Researcher: The target is a bacterial Type I restriction enzyme R protein N-terminal domain-containing protein, and the binder is a 75-residue minibinder.

Target sequence: MSDMEILSELILESALIPHENEYGKPIIKLQEAGVKDSVSFIRNIPSDVIVIKADKFPAPKTFFKGDNGECKRADFIIISEEKKVILYVELKAGAKDARHIIVKQLKGASCVISYCKEIGRQFWSESTFLDGYAHRYVGMVNLSVSKKPSRHKSTPLHDSPESFLKISSPHYLQFNELAAV

Starting design: SLAEEEAKAEEIIGGLLDRIAELSEQLADLIEKAESGDLSEDDRREMARVIGYLYDTTPYALEHMAIRDAFRAAQ

Computed backbone of the complex, before any changes:
Amino acid sequence: MSDMEILSELILESALIPHENEYGKPIIKLQEAGVKDSVSFIRNIPSDVIVIKADKFPAPKTFFKGDNGECKRADFIIISEEKKVILYVELKAGAKDARHIIVKQLKGASCVISYCKEIGRQFWSESTFLDGYAHRYVGMVNLSVSKKPSRHKSTPLHDSPESFLKISSPHYLQFNELAAV
Amino acid sequence: SLAEEEAKAEEIIGGLLDRIAELSEQLADLIEKAESGDLSEDDRREMARVIGYLYDTTPYALEHMAIRDAFRAAQ
Repeated sequence: MSDMEILSELILESALIPHENEYGKPIIKLQEAGVKDSVSFIRNIPSDVIVIKADKFPAPKTFFKGDNGECKRADFIIISEEKKVILYVELKAGAKDARHIIVKQLKGASCVISYCKEIGRQFWSESTFLDGYAHRYVGMVNLSVSKKPSRHKSTPLHDSPESFLKISSPHYLQFNELAAV
Repeated sequence: SLAEEEAKAEEIIGGLLDRIAELSEQLADLIEKAESGDLSEDDRREMARVIGYLYDTTPYALEHMAIRDAFRAAQ
């Protein structure tokens, strides 16, 4: 079975975000829960991409102490088998700098995927499920007054939560900029 | 309305052109590093990615211009 077939059998539809249509083209719309104006759009997406509401995975608060952030999760996980990429996305509309919190949330989303990989091994007998993917970590800051990011130098590839890509103009993104593949 | 759709397409075109301008600035910075001999291996991979982003974004913007022009012509 393909990874997307296994994911479609594993993940509830209520935990997925369907694509939106813009002039006949599929796009992803990400909305921060409870924040009306915190919306991000990702355009030029692969045809197979799925968007998972990572916060639908229940926080294990009745099992973990949580003092180190182990109960945190990011908002979204985005997967494409065609591109062999998994994006971990946190939306942050607030003015406060919360970098260390975002890192912990991205780590939590990564743990959800690690758990799903083991579920595929155990219950689908698929030892290569979600293997060989690039992992990309993104923090989207929807600043109402920001017109242009002030990044003037190369940054490390955003392949860890600690090196997450900070996006300050999230409305006109191309998928491949996030995927960096 | 057709006028509302034209205005929406124009806003999207503006945003995509702003992204193209930003990517062009990033590429220019990387070219300057290359000319001065300061282009690291990470910089080389970044340059290749930025070129790819421009290649992907430019036709996408042109398609939206055609869509806007169609709405304009229908009015």

How does it sit?

Modeller: All structures and outcomes here are computed, and none is confirmed by experiment. Two binder helices meet the target. On the first, Glu5 and Ala9 hydrogen-bond through backbone atoms with target Tyr23, and Arg19 forms a salt bridge with target Glu177. On the second, Tyr53, Asp56 and Thr57 meet target Gln174, Asn176 and Glu177, while Tyr60 lies against target Lys25, Arg43 and Asn44. Binder His64, Ile67 and Phe71 gather around target Tyr23.

Researcher: Taking this design as the parent, what does E25D do?

Modeller: Computed binding is about the same. Neither acid holds a lasting target contact from this first-helix position, so shortening it seems to matter little. Binder His64 loses its hydrogen bond to target Glu22. The parent stays.

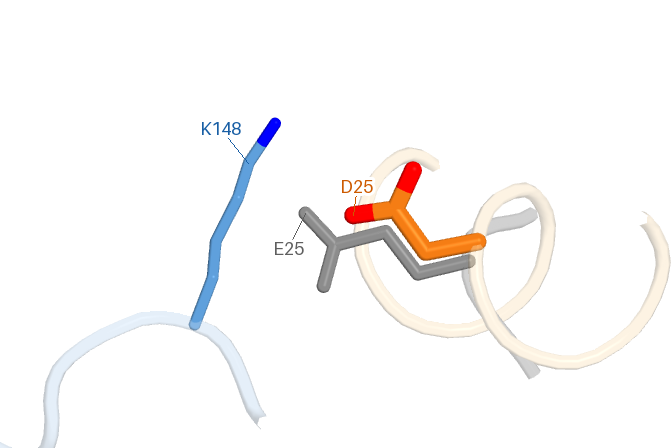
E25D near target Lys148, with the old side chain gray, the new one orange and target residues blue. Dashes in these pictures mark polar contacts in a single prediction; the discussion ignores those that don't recur across predictions.

Researcher: And Y60R, on the second helix?

Modeller: It is predicted to weaken binding greatly, and the mutant cannot be placed reliably. The tyrosine ring rests against target Lys25 and Arg43, so arginine probably both removes a flat packing surface and brings like charges together.

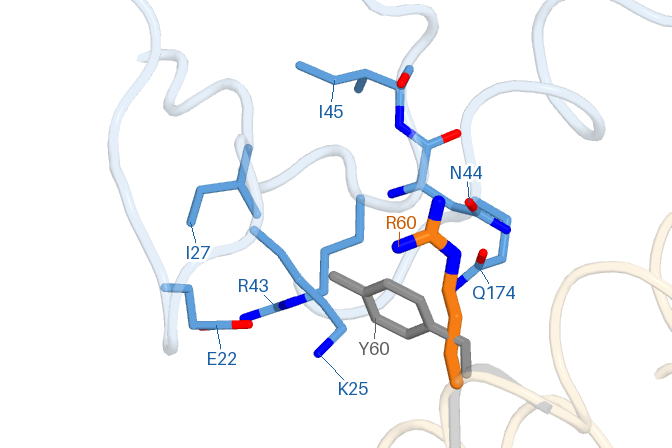
Y60R overlaid on the parent's pose, with target residues including Lys25, Arg43 and Asn44.

Researcher: What about R19K?

Modeller: That mutant scores far below the parent, with an uncertain binding position. Lysine keeps the charge, but may lack the reach and forked hydrogen-bonding tip that arginine offers target Glu177.

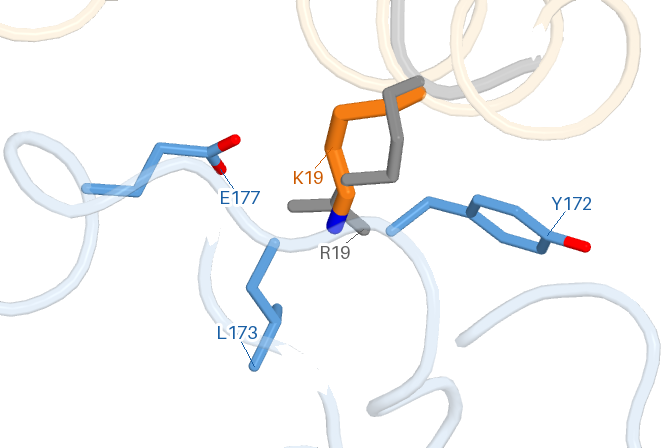
R19K overlaid on the parent's pose, beside target Tyr172, Leu173 and Glu177.

Researcher: How does D56Q fare?

Modeller: It is expected to reduce affinity sharply, and no dependable arrangement emerges. Binder Asp56 hydrogen-bonds to target Asn176. The longer, neutral glutamine may fit that spot poorly, though length and charge cannot be separated here.

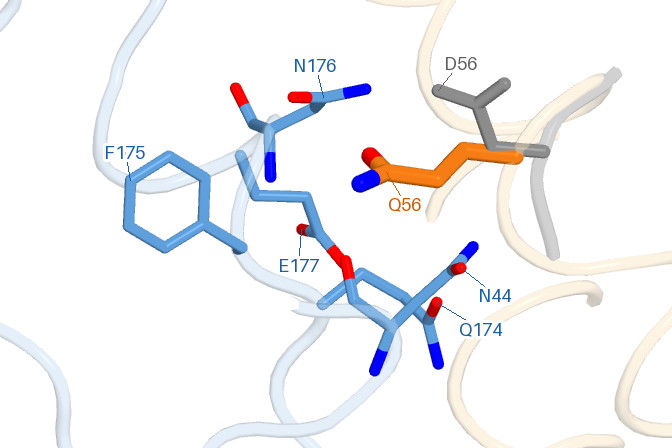
D56Q overlaid on the parent's pose, with target residues including Asn44, Gln174 and Asn176.

Researcher: What happens with R19P?

Modeller: Computed binding goes down, and the placement is again uncertain. Proline cannot form the salt bridge to target Glu177 and tends to disrupt helices. Nothing in the contacts explains why it costs less than lysine.

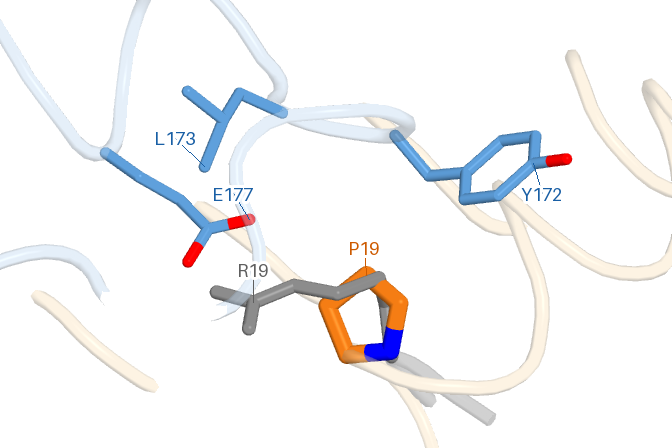
R19P overlaid on the parent's pose, beside target Tyr172, Leu173 and Glu177.

Researcher: And Y53H?

Modeller: The mutant scores well below the parent, by a large margin, and has no trustworthy docked position. Binder Tyr53 lies against target Asn176 and Glu177, and histidine's smaller, more polar ring may cover them less well.

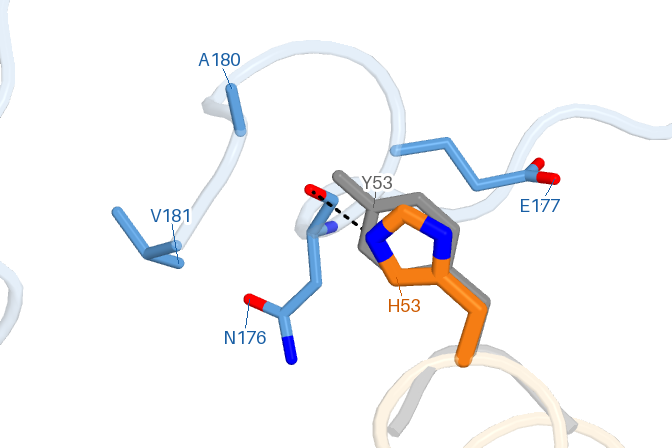
Y53H with target Asn176, Glu177, Ala180 and Val181.

Researcher: What does E22R do in the binder's first helix?

Modeller: It is predicted to weaken binding severely, leaving the complex poorly defined. The glutamate has no stable target contact to lose, so the contacts give no explanation. A long, positive side chain may be unwelcome near the target's basic loop around Arg151.

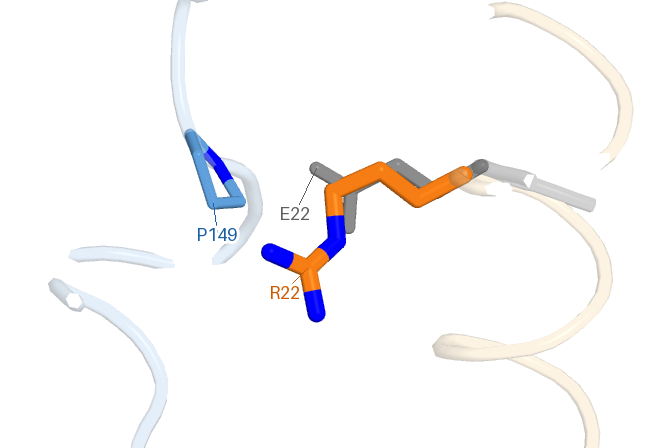
E22R overlaid on the parent's pose, near target Pro149.

Researcher: What about R49V?

Modeller: This change is expected to reduce affinity. Arginine reaches from the second helix to target Ala180, whereas valine makes no consistent contact and is probably too short. The starting design remains the parent.

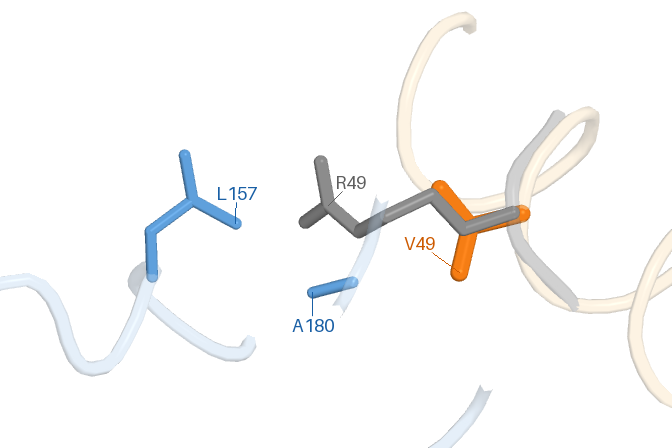
R49V with target Leu157 and Ala180.

Researcher: How about E4A?

Modeller: Computed binding goes up, and this mutant becomes the parent. Neither residue holds on to the target, and binder His64 loses its hydrogen bond to target Glu22, so the contacts do not explain the gain. Alanine might help the first helix form.

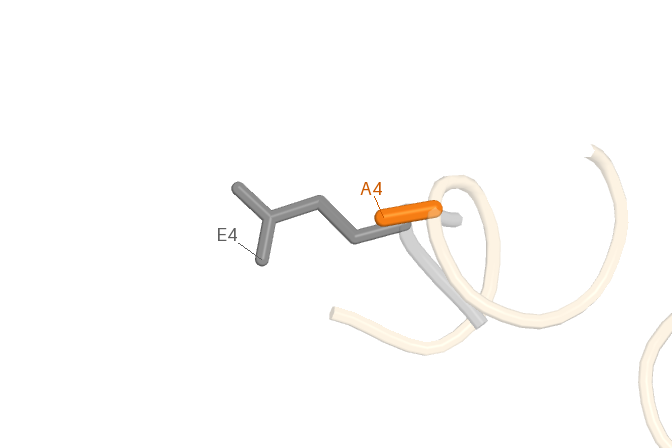
E4A, with no target residue close enough to be drawn.

Researcher: On that parent, what does E22V do?

Modeller: It is predicted to strengthen binding and is carried forward. The binder's glutamate only grazes target Pro149, but valine settles against Pro149 and Arg151. Nearby, binder Asp18 now meets Pro149, Gln26 meets Arg151, and Asp29 forms a salt bridge with Arg151. A compact, nonpolar side chain seems to let this loop lie along the helix, which would also fit arginine's poor showing here.

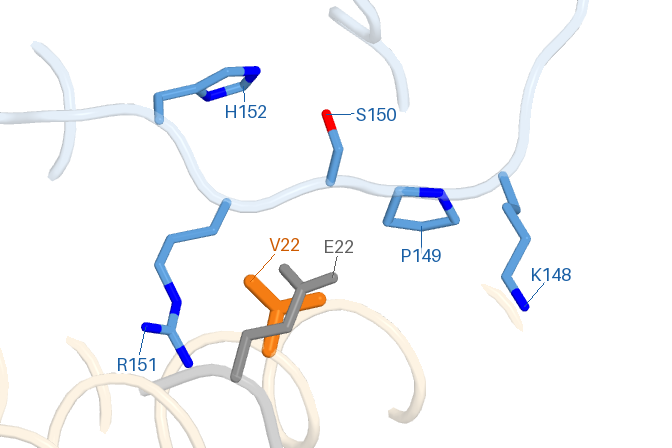
E22V with the target loop from Lys148 to His152.

Researcher: And H64L?

Modeller: This mutant scores far above the parent and replaces it. Histidine lies against target Lys25, while leucine rests on target Tyr23, plausibly completing a hydrophobic cluster with binder Ile67 and Phe71. Binder Glu5 gains packing with Tyr23, Leu16 with target Tyr172, and Arg19 with target Pro149. The second helix gives up contacts with target Ser154, Asn176 and Ala180, so the benefit may involve a wider resettling.

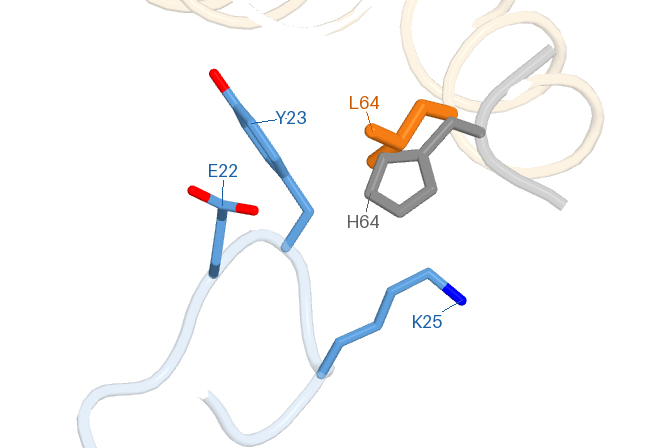
H64L with target Glu22, Tyr23 and Lys25.

Researcher: What comes of E25Q?

Modeller: It is expected to reduce affinity. Binder Glu25 now brushes target Arg151, and glutamine does not keep that contact. Binder Arg19 loses its hold on target Pro149 and Tyr172, although the second helix regains some contacts. Negative charge may help near this loop, consistent with aspartate being tolerated, though that was on an earlier parent.

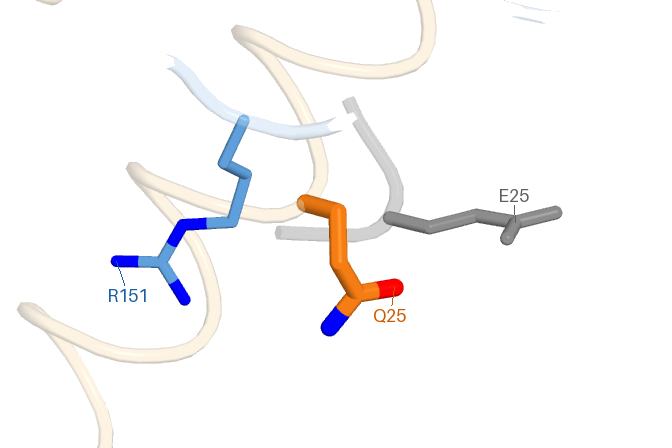
E25Q beside target Arg151.

Researcher: What about D42G?

Modeller: Computed binding goes down. Aspartate, on the second helix, sits against target Ser154, Thr155 and Pro156, while glycine only skims Ser154. Binder Asp43 also loses its hydrogen bond to Ser154, and Arg45 leaves target Leu157. Removing the side chain probably deprives the loop of support and may loosen the helix.

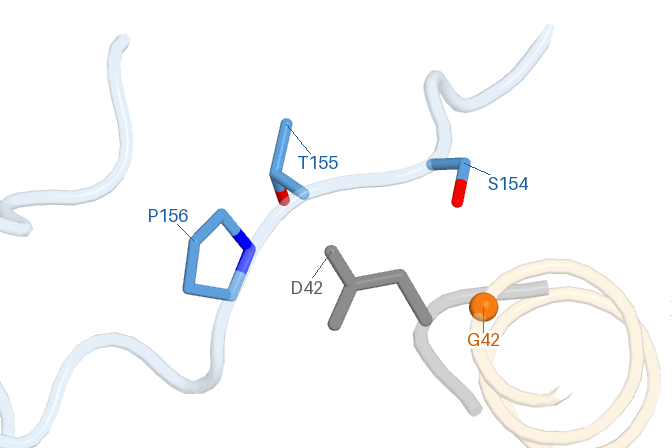
D42G with target Ser154, Thr155 and Pro156.

Researcher: And D18A?

Modeller: The mutant scores level with the parent, which stays. Alanine touches target Pro149 as aspartate does, suggesting that this contact needs no carboxylate.

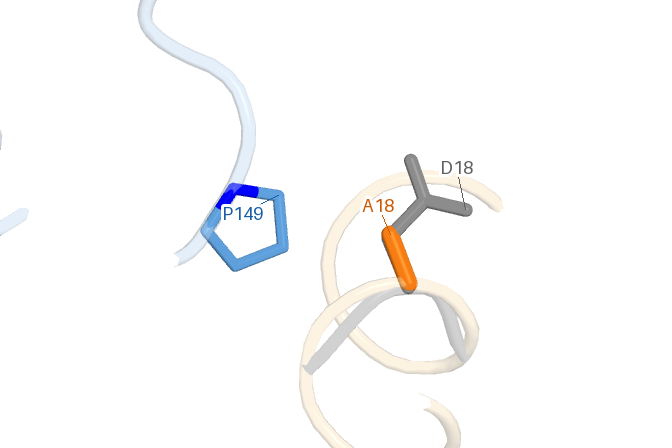
D18A beside target Pro149.

Researcher: What does Q26S do?

Modeller: Predicted binding hardly moves, so the parent is kept. Glutamine lies along target Arg151 and His152 and hydrogen-bonds to the His152 backbone, whereas serine makes only glancing contact. Other contacts come and go, and new ones from binder Arg49 to target Glu177 and binder Tyr60 to target Glu22 may compensate.

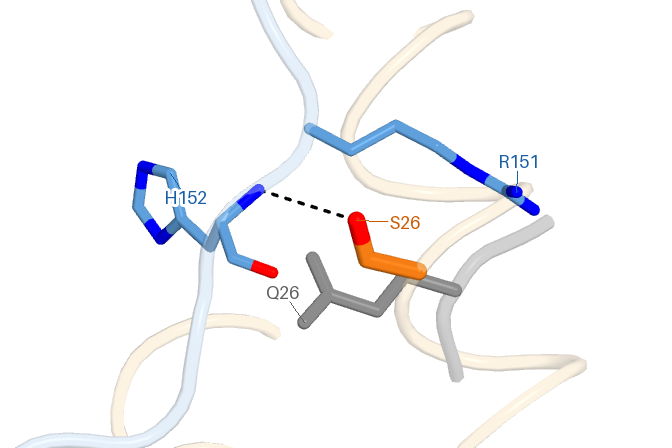
Q26S with target Arg151 and His152.

Researcher: How does L16E fare?

Modeller: It is predicted to weaken binding greatly. Leucine rests against target Tyr172, and glutamate trades that for a hydrogen bond to target Gln174. Binder Arg19 loses its hydrogen bonds to target His152 and the Tyr172 backbone, gaining one to the Ser150 backbone. The new polar contacts probably cannot repay lost hydrophobic packing and the cost of partly burying a charge.

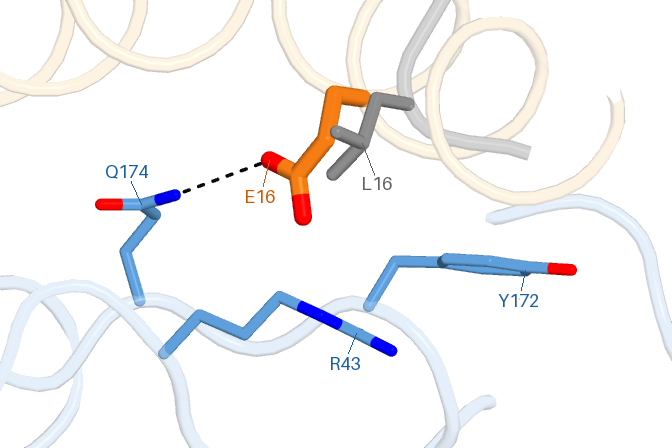
L16E with target Arg43, Tyr172 and Gln174.

Researcher: And R49K?

Modeller: Computed binding goes down steeply. In this parent, arginine lies against target Leu165 and hydrogen-bonds to the backbone of target Glu177. Lysine only brushes target Leu157 and Ala180, and binder Arg19 loses contacts with target Pro149 and Tyr172. Together with the valine result, this suggests that the position needs arginine's reach and tip, beyond positive charge alone.

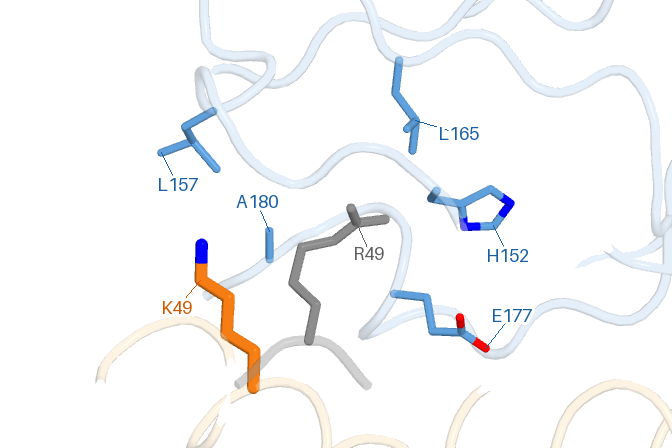
R49K with target His152, Leu157, Leu165, Glu177 and Ala180.

Researcher: Which design comes out best?

Modeller: The one carrying E4A+E22V+H64L. It scores far above the start, and its interface is predicted with confidence.

Final design: SLAAEEAKAEEIIGGLLDRIAVLSEQLADLIEKAESGDLSEDDRREMARVIGYLYDTTPYALELMAIRDAFRAAQ

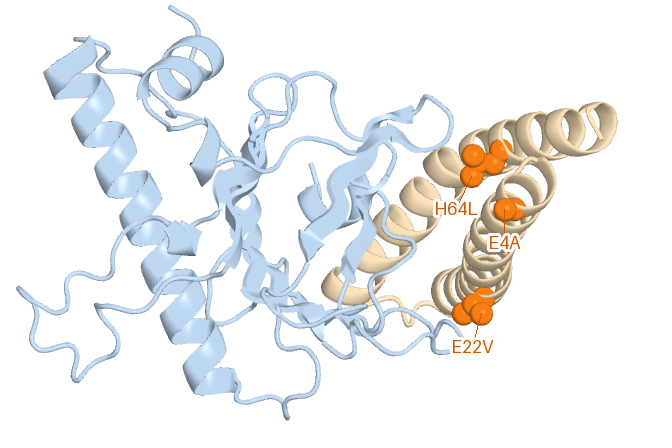
The final complex, with the target pale blue, the binder pale orange and the side chains that differ from the start as orange spheres.

Researcher: So what does this target want from a binder?

Modeller: The predictions favor nonpolar side chains at three sites: binder Leu64 against target Tyr23, Leu16 against target Tyr172, and a compact Val22 against target Pro149 and Arg151. They favor tyrosine at binder position 60, facing target Lys25 and Arg43, and at 53, beside target Gln174 and Glu177.

Among charged binder residues, they favor arginine at 19 and 49, both reaching target Glu177, aspartate at 56 for target Asn176, and aspartate at 42 along target Ser154 to Pro156. An acid at binder position 25 seems to suit target Arg151. Alanine at 4 is favored for unclear reasons, while 18 and 26 tolerate the smaller residues tried.

The predictions argue against lysine in place of either arginine, positive charge at 22 or 60, an acid at 16, proline at 19 and glycine at 42.